# Tuning a minibinder against a PPM-type phosphatase

The target is a PPM-type phosphatase domain-containing protein from Neoptera.

Target sequence: MAKTNEVCLRYLDNSLLYSLPPPSSTYYATSVSAKRNKRRTMEDRHVAIHDLNLMFNNQEASPSSYYAIFDGHAGHDAAVYSAAHLHQYLAENKNFINKPVQALLDAFCKTDACFLEKCRVEHFSGGTTAVVALLRPKEKVLYIAWVGDSQALLVKQGKILQCVEPHTPSRDSERARIEREGGSVMFYGTWRVNGQLAVSRAIGDAAYKPYVTAIPEVIDIPLDGGEDFLILACDGLWDHVNEDEAAQTVYDFIAERPGYKGTVYTDIEL

Starting binder: MLKEILQEALEYHLEDTEDLEVEGIEDIEHDEKYNYYYVKFSVYDKEDDDTEYVYAKMYKLGDDTYVVAGIDFDERLLRP

Predicted structure:
Amino acid sequence: MAKTNEVCLRYLDNSLLYSLPPPSSTYYATSVSAKRNKRRTMEDRHVAIHDLNLMFNNQEASPSSYYAIFDGHAGHDAAVYSAAHLHQYLAENKNFINKPVQALLDAFCKTDACFLEKCRVEHFSGGTTAVVALLRPKEKVLYIAWVGDSQALLVKQGKILQCVEPHTPSRDSERARIEREGGSVMFYGTWRVNGQLAVSRAIGDAAYKPYVTAIPEVIDIPLDGGEDFLILACDGLWDHVNEDEAAQTVYDFIAERPGYKGTVYTDIEL
Amino acid sequence: MLKEILQEALEYHLEDTEDLEVEGIEDIEHDEKYNYYYVKFSVYDKEDDDTEYVYAKMYKLGDDTYVVAGIDFDERLLRP
């Protein structure tokens, strides 16, 4: 096994998500790899759902693939909760069919509100970053919604077309928002909210609300079908590789597997 | 087939699972409104020679097709 920077894009194992091939009208290759120097992490979670509409009997919505990663901090509670519920809150949202950007905004906020209530009542704690990719292949649109410093890269023909900007306290607009709300941004090895938290947005983190908001940034990306892959990854990857190295590793992996074709990917760990 | 799916989900989502083996399904609860299955299953820990319970939130998409949306030792995080 390679010792460094293993980035992988492939079908999920049939026994995890698909025991049988999904019903086919469009082929999508999806790969999930969670490696951290041969140890498994319980603080990260990922979700890959080929079509949310099949799970919720949502006959009027166009096929919608859902991919998400959650990088937990101060425990795994927020990441576990978000992985188990965010996709449900998204799919049942009244705007899911016709206004997916608003549905994503609402789903992140509902996930946060419900998790914070569990923290108060059942004494859970901590927070999580989140990156959600919602793919509508018939409309040829990719929606990306995120809070925190996990990343998404859309890659085409060796070029990075889209890289989401992480939510860190050092980002000028995030710092301005935090300071306007009465918080502070201080340097302790890196920039931190109130000298403690290294992300400026997250689901959870009750003690840092309202400074650490769960309101995501959301972008919609038109697709032309020439995109090579999407990488979703936690900051653990980005601390060790840059975006070009991550993309090249995925190209190298694909080159070893002639006939592989994929436009969507989920979490990658070192 | 369900045990194999749960074994793989255990290994991909939880830490330190190399000595854990799914033994059996203890309970399945179906939420028909949202079409979820809440599965309680037993796991044998070979290192400690002991049995623990794990919980999964799953969707059944077809006869042999499942999606695992959540897995944890504490079921309260998987429920509303």

All structures, and all effects of mutations on binding, are computed rather than measured.

## 1. Positions 11 and 57

The variant with E to H at position 11 and K to I at position 57 is predicted to reduce affinity relative to the starting binder, our first reference. In strand 3, K57 hydrogen-bonds to target Q88 and the backbone of target A84, which an isoleucine side chain cannot do. Helix position 11 has no steady contact either way, so losing the lysine is the likelier cause.

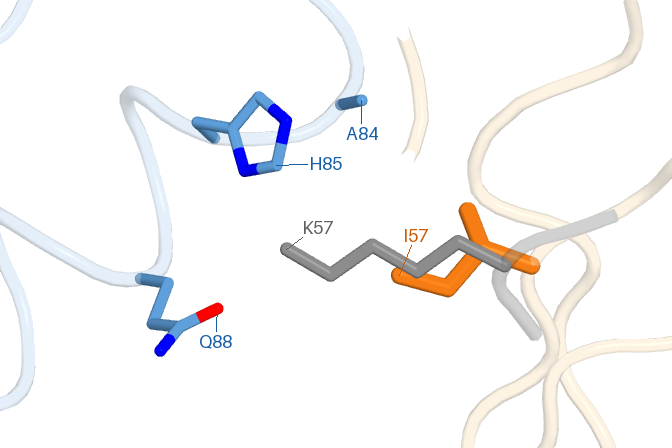
K to I at position 57 near target A84, H85 and Q88, with the old side chain gray, the new orange and target residues blue. Here and below, any dashes link polar atoms that lie close in one sampled model; the discussion ignores those that don't recur across predictions.

## 2. Positions 12 and 69

Y to N at position 12 and A to V at position 69, placed in the reference, shift predicted binding favorably. In strand 4, A69 only grazes the target, whereas V69 rests against target A84 and H87 and forms a backbone-to-backbone hydrogen bond with that alanine. Valine favors strands and may seat this one better. Position 12 loses a faint contact with target H46.

The pose shifts and binder K57 releases target Q88, so that bond appears dispensable. Both mutations enter the reference.

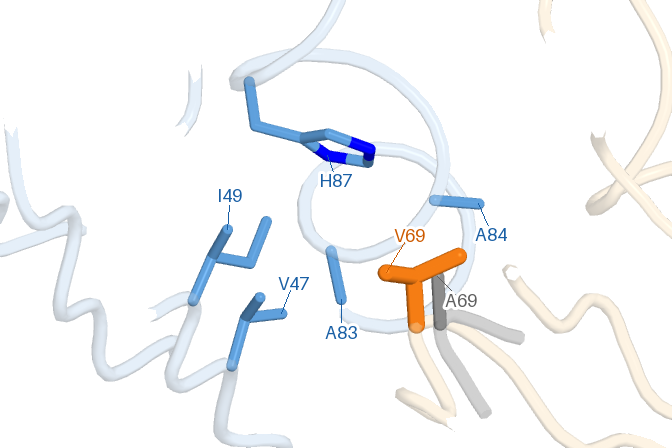
A to V at position 69 among target V47, I49, A83, A84 and H87.

## 3. Positions 34 and 73

Changing Y to L at position 34 and F to E at position 73 is neutral for predicted binding. Loop residue Y34 touches target F56 and Q88 and hydrogen-bonds to target E92, while leucine only skims the surface. Loop position 73 loses target R39. The pose shifts, perhaps compensating, and the reference stands.

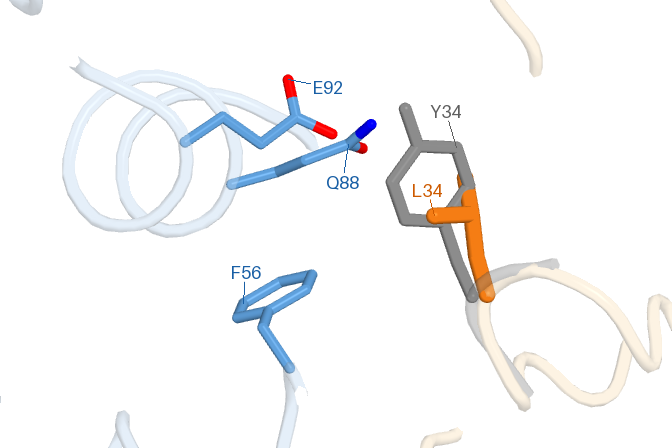
Y to L at position 34 beside target F56, Q88 and E92.

## 4. Positions 18 and 66

With E to D at position 18 and Y to R at position 66, the complex is predicted to hold as before. Neither loop position 18 nor position 66 in strand 4 steadily contacts the target, before or after. Neither mutation is kept.

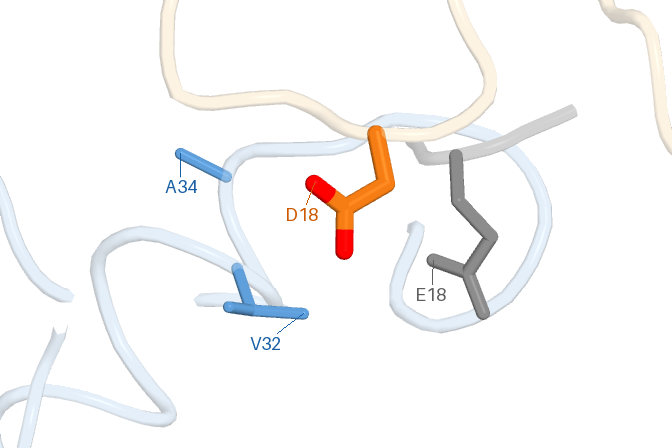
E to D at position 18, with target V32 and A34.

## 5. Positions 36 and 77

The variant with Y to K at position 36 and L to D at position 77 has lower predicted affinity. In strand 2, lysine gives up the tyrosine's contact with target M55 and hydrogen bond to target H87. Loop residue L77 lies against target D77, V80 and F124, so aspartate there brings like charges together on a partly nonpolar patch. Either mutation could be responsible.

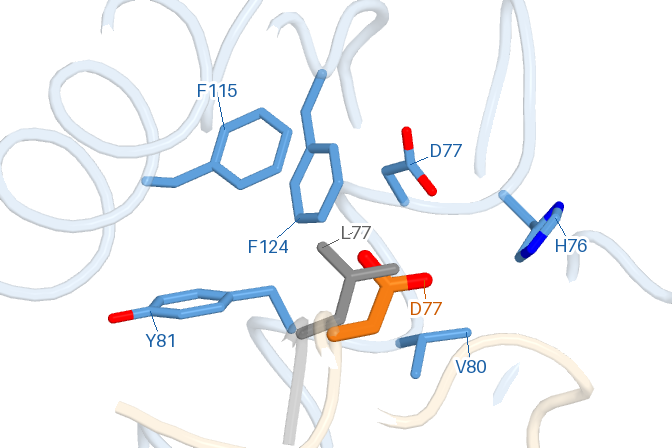
L to D at binder position 77 near target D77, V80 and F124.

## 6. Positions 12 and 45

Introducing N to V at position 12 and D to K at position 45 leaves modelled binding where it was. V12 merely brushes target H46. In strand 2, D45 forms a salt bridge with target R39, whereas lysine sits near the like-charged target R40. The shifted pose brings binder E15 against that arginine, possibly offsetting the loss. The reference is unchanged.

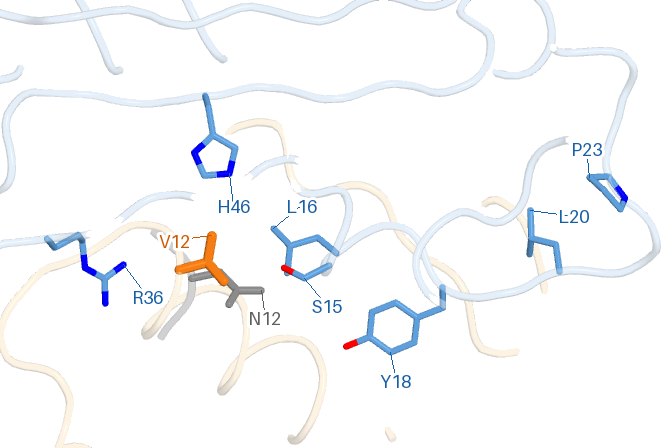
N to V at position 12, with target residues including Y18, R36 and H46.

## 7. Positions 61 and 80

Changing L to M at position 61 and P to Y at position 80 hurts predicted binding. In strand 3, M61 reaches target P21 and L54, where leucine had no steady contact. The terminal residue trades a backbone hydrogen bond to target K118 for a hydrogen bond and packing with target Q88. Releasing the tail's original attachment may cost more than the new contacts return.

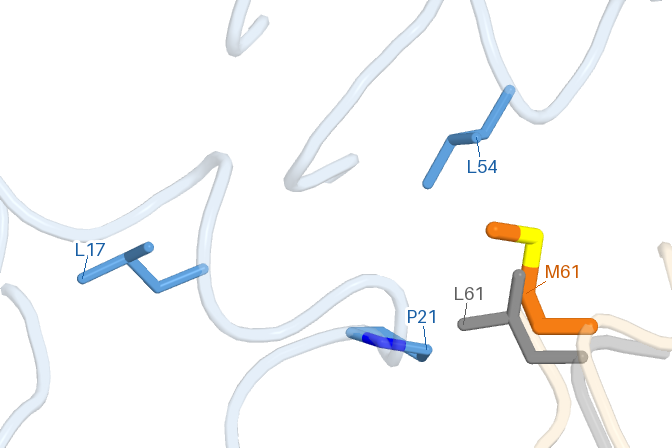
L to M at position 61 near target L17, P21 and L54.

## 8. Positions 77 and 79

Owing to L to M at position 77 and R to E at position 79, the complex is predicted to weaken. Methionine keeps leucine's partners and adds target Y81, F115 and K118. E79 retains a backbone hydrogen bond to target H85 and adds another to target K118. These gains do not explain the result, although binder D74 loses target F124, as in variant 5.

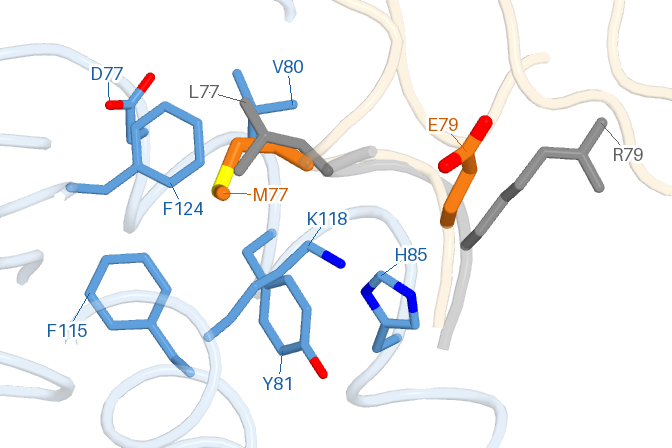
L to M at position 77 and R to E at position 79, with target residues including Y81, H85, K118 and F124.

## 9. Positions 20 and 66

The variant with L to E at position 20 and Y to K at position 66 is computed to be affinity-neutral and is not kept. In strand 1, leucine's contact with target R39 gives way to salt bridges with target R39 and R40, which may only repay the cost of removing water from the charges. Position 66 still has no steady partner.

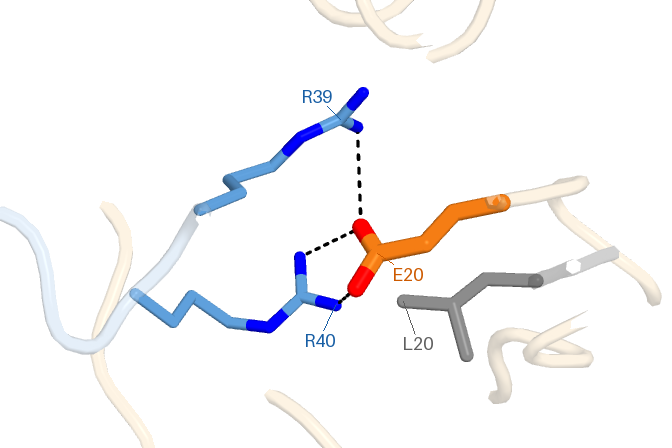
L to E at position 20 beside target R39 and R40.

## 10. Positions 66 and 77

Y to F at position 66 and L to D at position 77, placed in the reference, shift predicted binding unfavorably. Position 66 remains out of steady contact and has tolerated harsher substitutions, which points to the aspartate. It again approaches target D77, as binder D72 now does, and binder D74 again loses target F124. Charge repulsion and a disturbed loop are plausible causes.

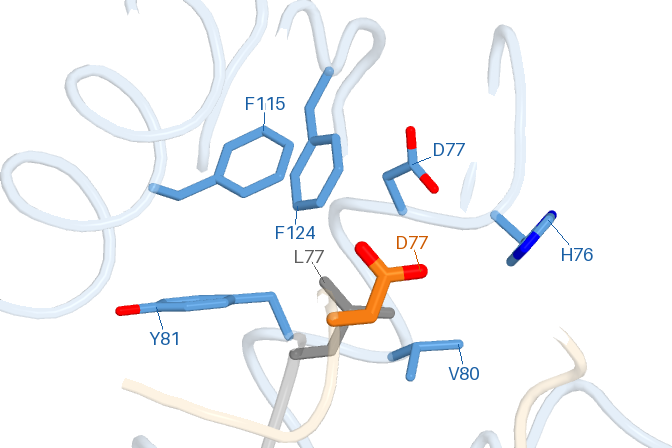
L to D at binder position 77, with target H76, D77, V80, Y81, F115 and F124.

## 11. Positions 18 and 66

Changing E to V at position 18 and Y to V at position 66 is neutral for computed binding. Like the residues they replace, the valines find no lasting target partner, so their hydrophobic surface presumably adds nothing. The reference stands.

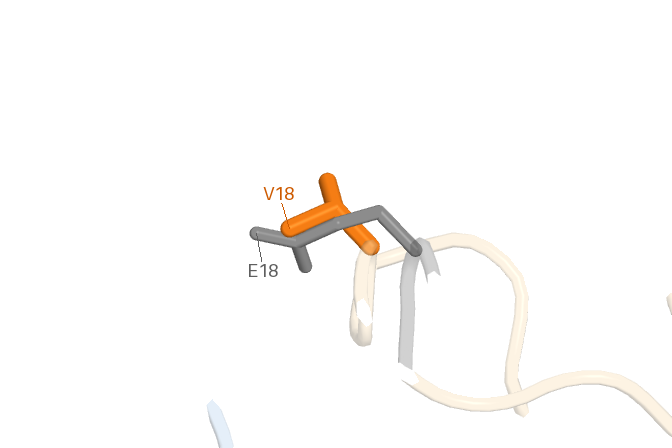
E to V at position 18, with the old binder laid onto the new pose and no target residue near enough to draw.

## 12. Positions 59 and 65

Owing to Y to L at position 59 and T to I at position 65, the complex is predicted to strengthen. In strand 3, L59 gives up a hydrogen bond to the backbone of target L54, keeps target M55 and gains target I49. In strand 4, I65 meets target Y18, where threonine had no steady contact. Binder L61 and F73 also settle against target L54 and M42, respectively.

Better hydrophobic packing is the likely reason, though neither mutation can be credited alone. Both enter the reference.

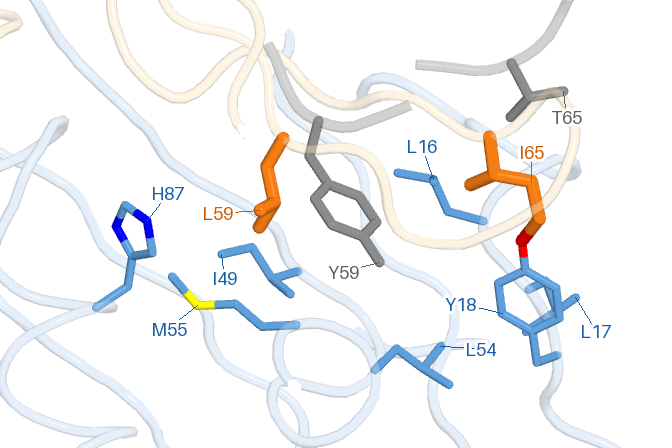
Y to L at position 59 and T to I at position 65, with target residues including Y18, I49, L54 and M55.

## 13. Positions 18 and 80

The variant with E to R at position 18 and P to D at position 80 preserves predicted affinity and is not adopted. R18 leans on target R36, which glutamate only grazed. Unlike the earlier tyrosine, D80 keeps the backbone hydrogen bond to target K118, suggesting that this bond matters more than proline itself.

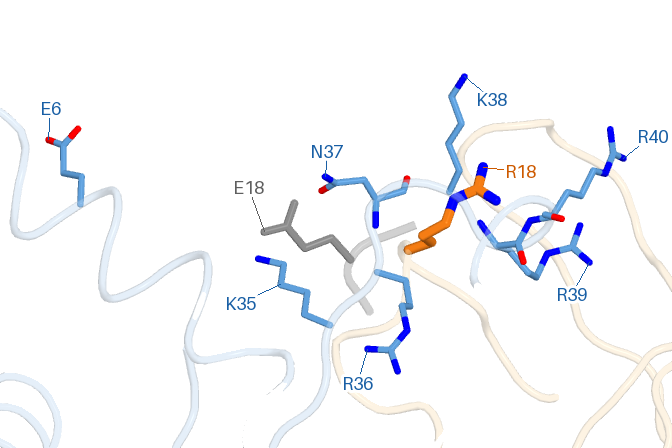
E to R at position 18 near target E6 and K35 through R40.

## 14. Positions 20 and 69

Introducing L to N at position 20 and V to F at position 69 shifts predicted binding sharply for the worse. Position 20 makes only glancing contact either way. F69 reaches target V47, I49 and H87 but loses the backbone bond to target A84. The pose shifts, parting binder L59 from target I49, and binder I71 and F73 from target M42. The ring is probably too bulky to let strand 4 lie close.

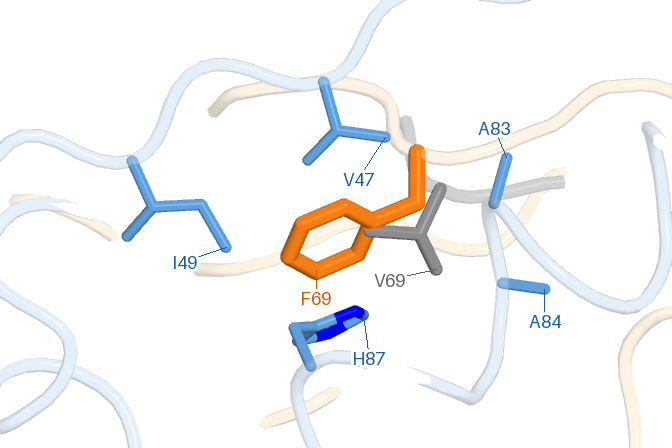
V to F at position 69 among target V47, I49, A83, A84 and H87.

## 15. Positions 34 and 72

Changing Y to R at position 34 and D to W at position 72 is neutral for predicted binding. R34 forms a salt bridge with target E92 but leaves target M55 and F56. In strand 4, W72 replaces a hydrogen bond to target H76 with broad contact across target M42, E43, R45, H76 and V80. Gains and losses may cancel, and the reference stands.

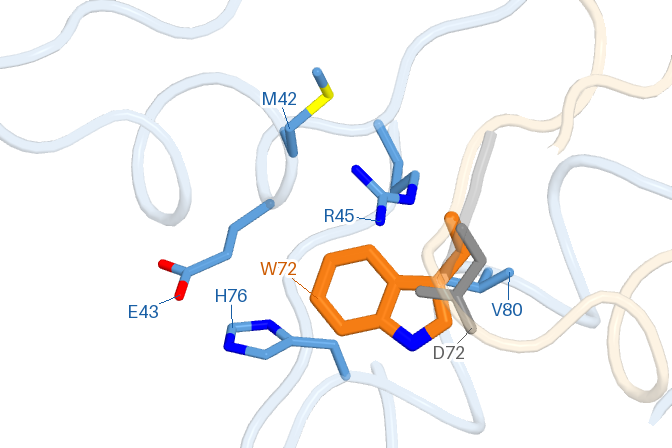
D to W at position 72 near target M42, E43, R45, H76 and V80.

## 16. Positions 12 and 69

With N to Y at position 12 and V to A at position 69, the complex is predicted to weaken. This reverses variant 2. Y12 only brushes target L17 and M42, while A69 loses the backbone bond to target A84 and firm contact with target H87. Binder I71 and F73 again leave target M42. Alanine seems too small to seat the strand, although position 12 may contribute.

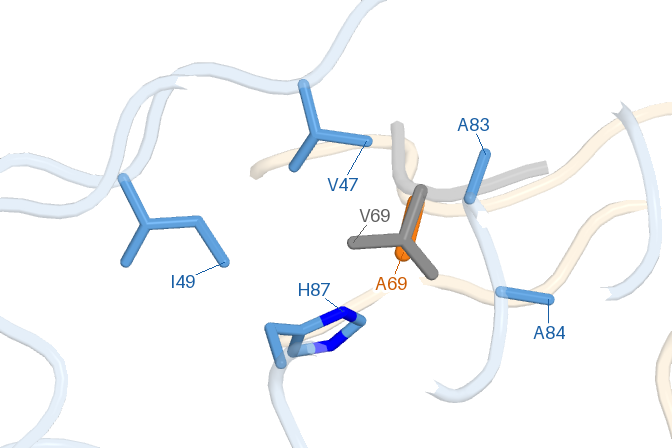
V to A at position 69 among target V47, I49, A83, A84 and H87.

## What the target wants from a binder

The best design is variant 12, which carries N12, L59, I65 and V69. It is predicted to bind far better than the starting binder, with a confidently modelled interface.

Final binder: MLKEILQEALENHLEDTEDLEVEGIEDIEHDEKYNYYYVKFSVYDKEDDDTEYVYAKMLKLGDDIYVVVGIDFDERLLRP

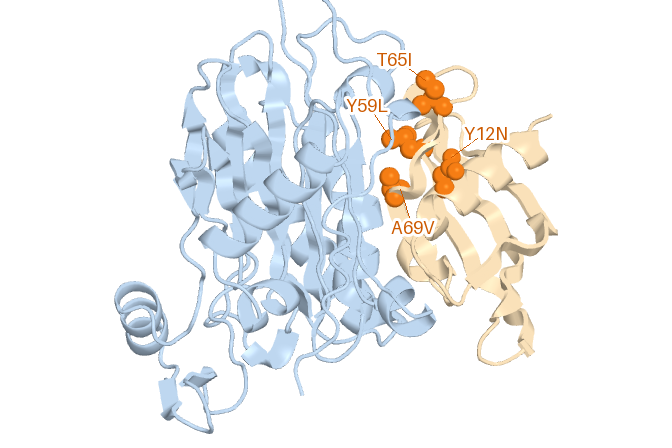
The final complex, with the target pale blue, the binder pale orange and side chains that differ from the start as orange spheres.

Because mutations came in pairs, preferences at single positions are inferences. The predictions favor a medium-sized, branched side chain at binder position 69, where valine touches target H87 and permits the backbone bond to target A84. They also favor aliphatic residues nearby, with L59 against target I49 and M55, and I65 against target Y18. Position 57 appears to need a hydrogen-bond donor such as lysine for the backbone of target A84.

In the binder's tail, the predictions favor leucine at position 77, against target V80 and F124, and intact backbone bonds to target H85 and K118. Binder Y36 may also be worth keeping, whereas positions 18, 34 and 66 tolerate varied chemistry.

The predictions disfavor phenylalanine or alanine at position 69, aspartate at position 77 and, less certainly, methionine at 77 or tyrosine at 80. New salt bridges at positions 20 and 34 bring no predicted gain in the pairs tried.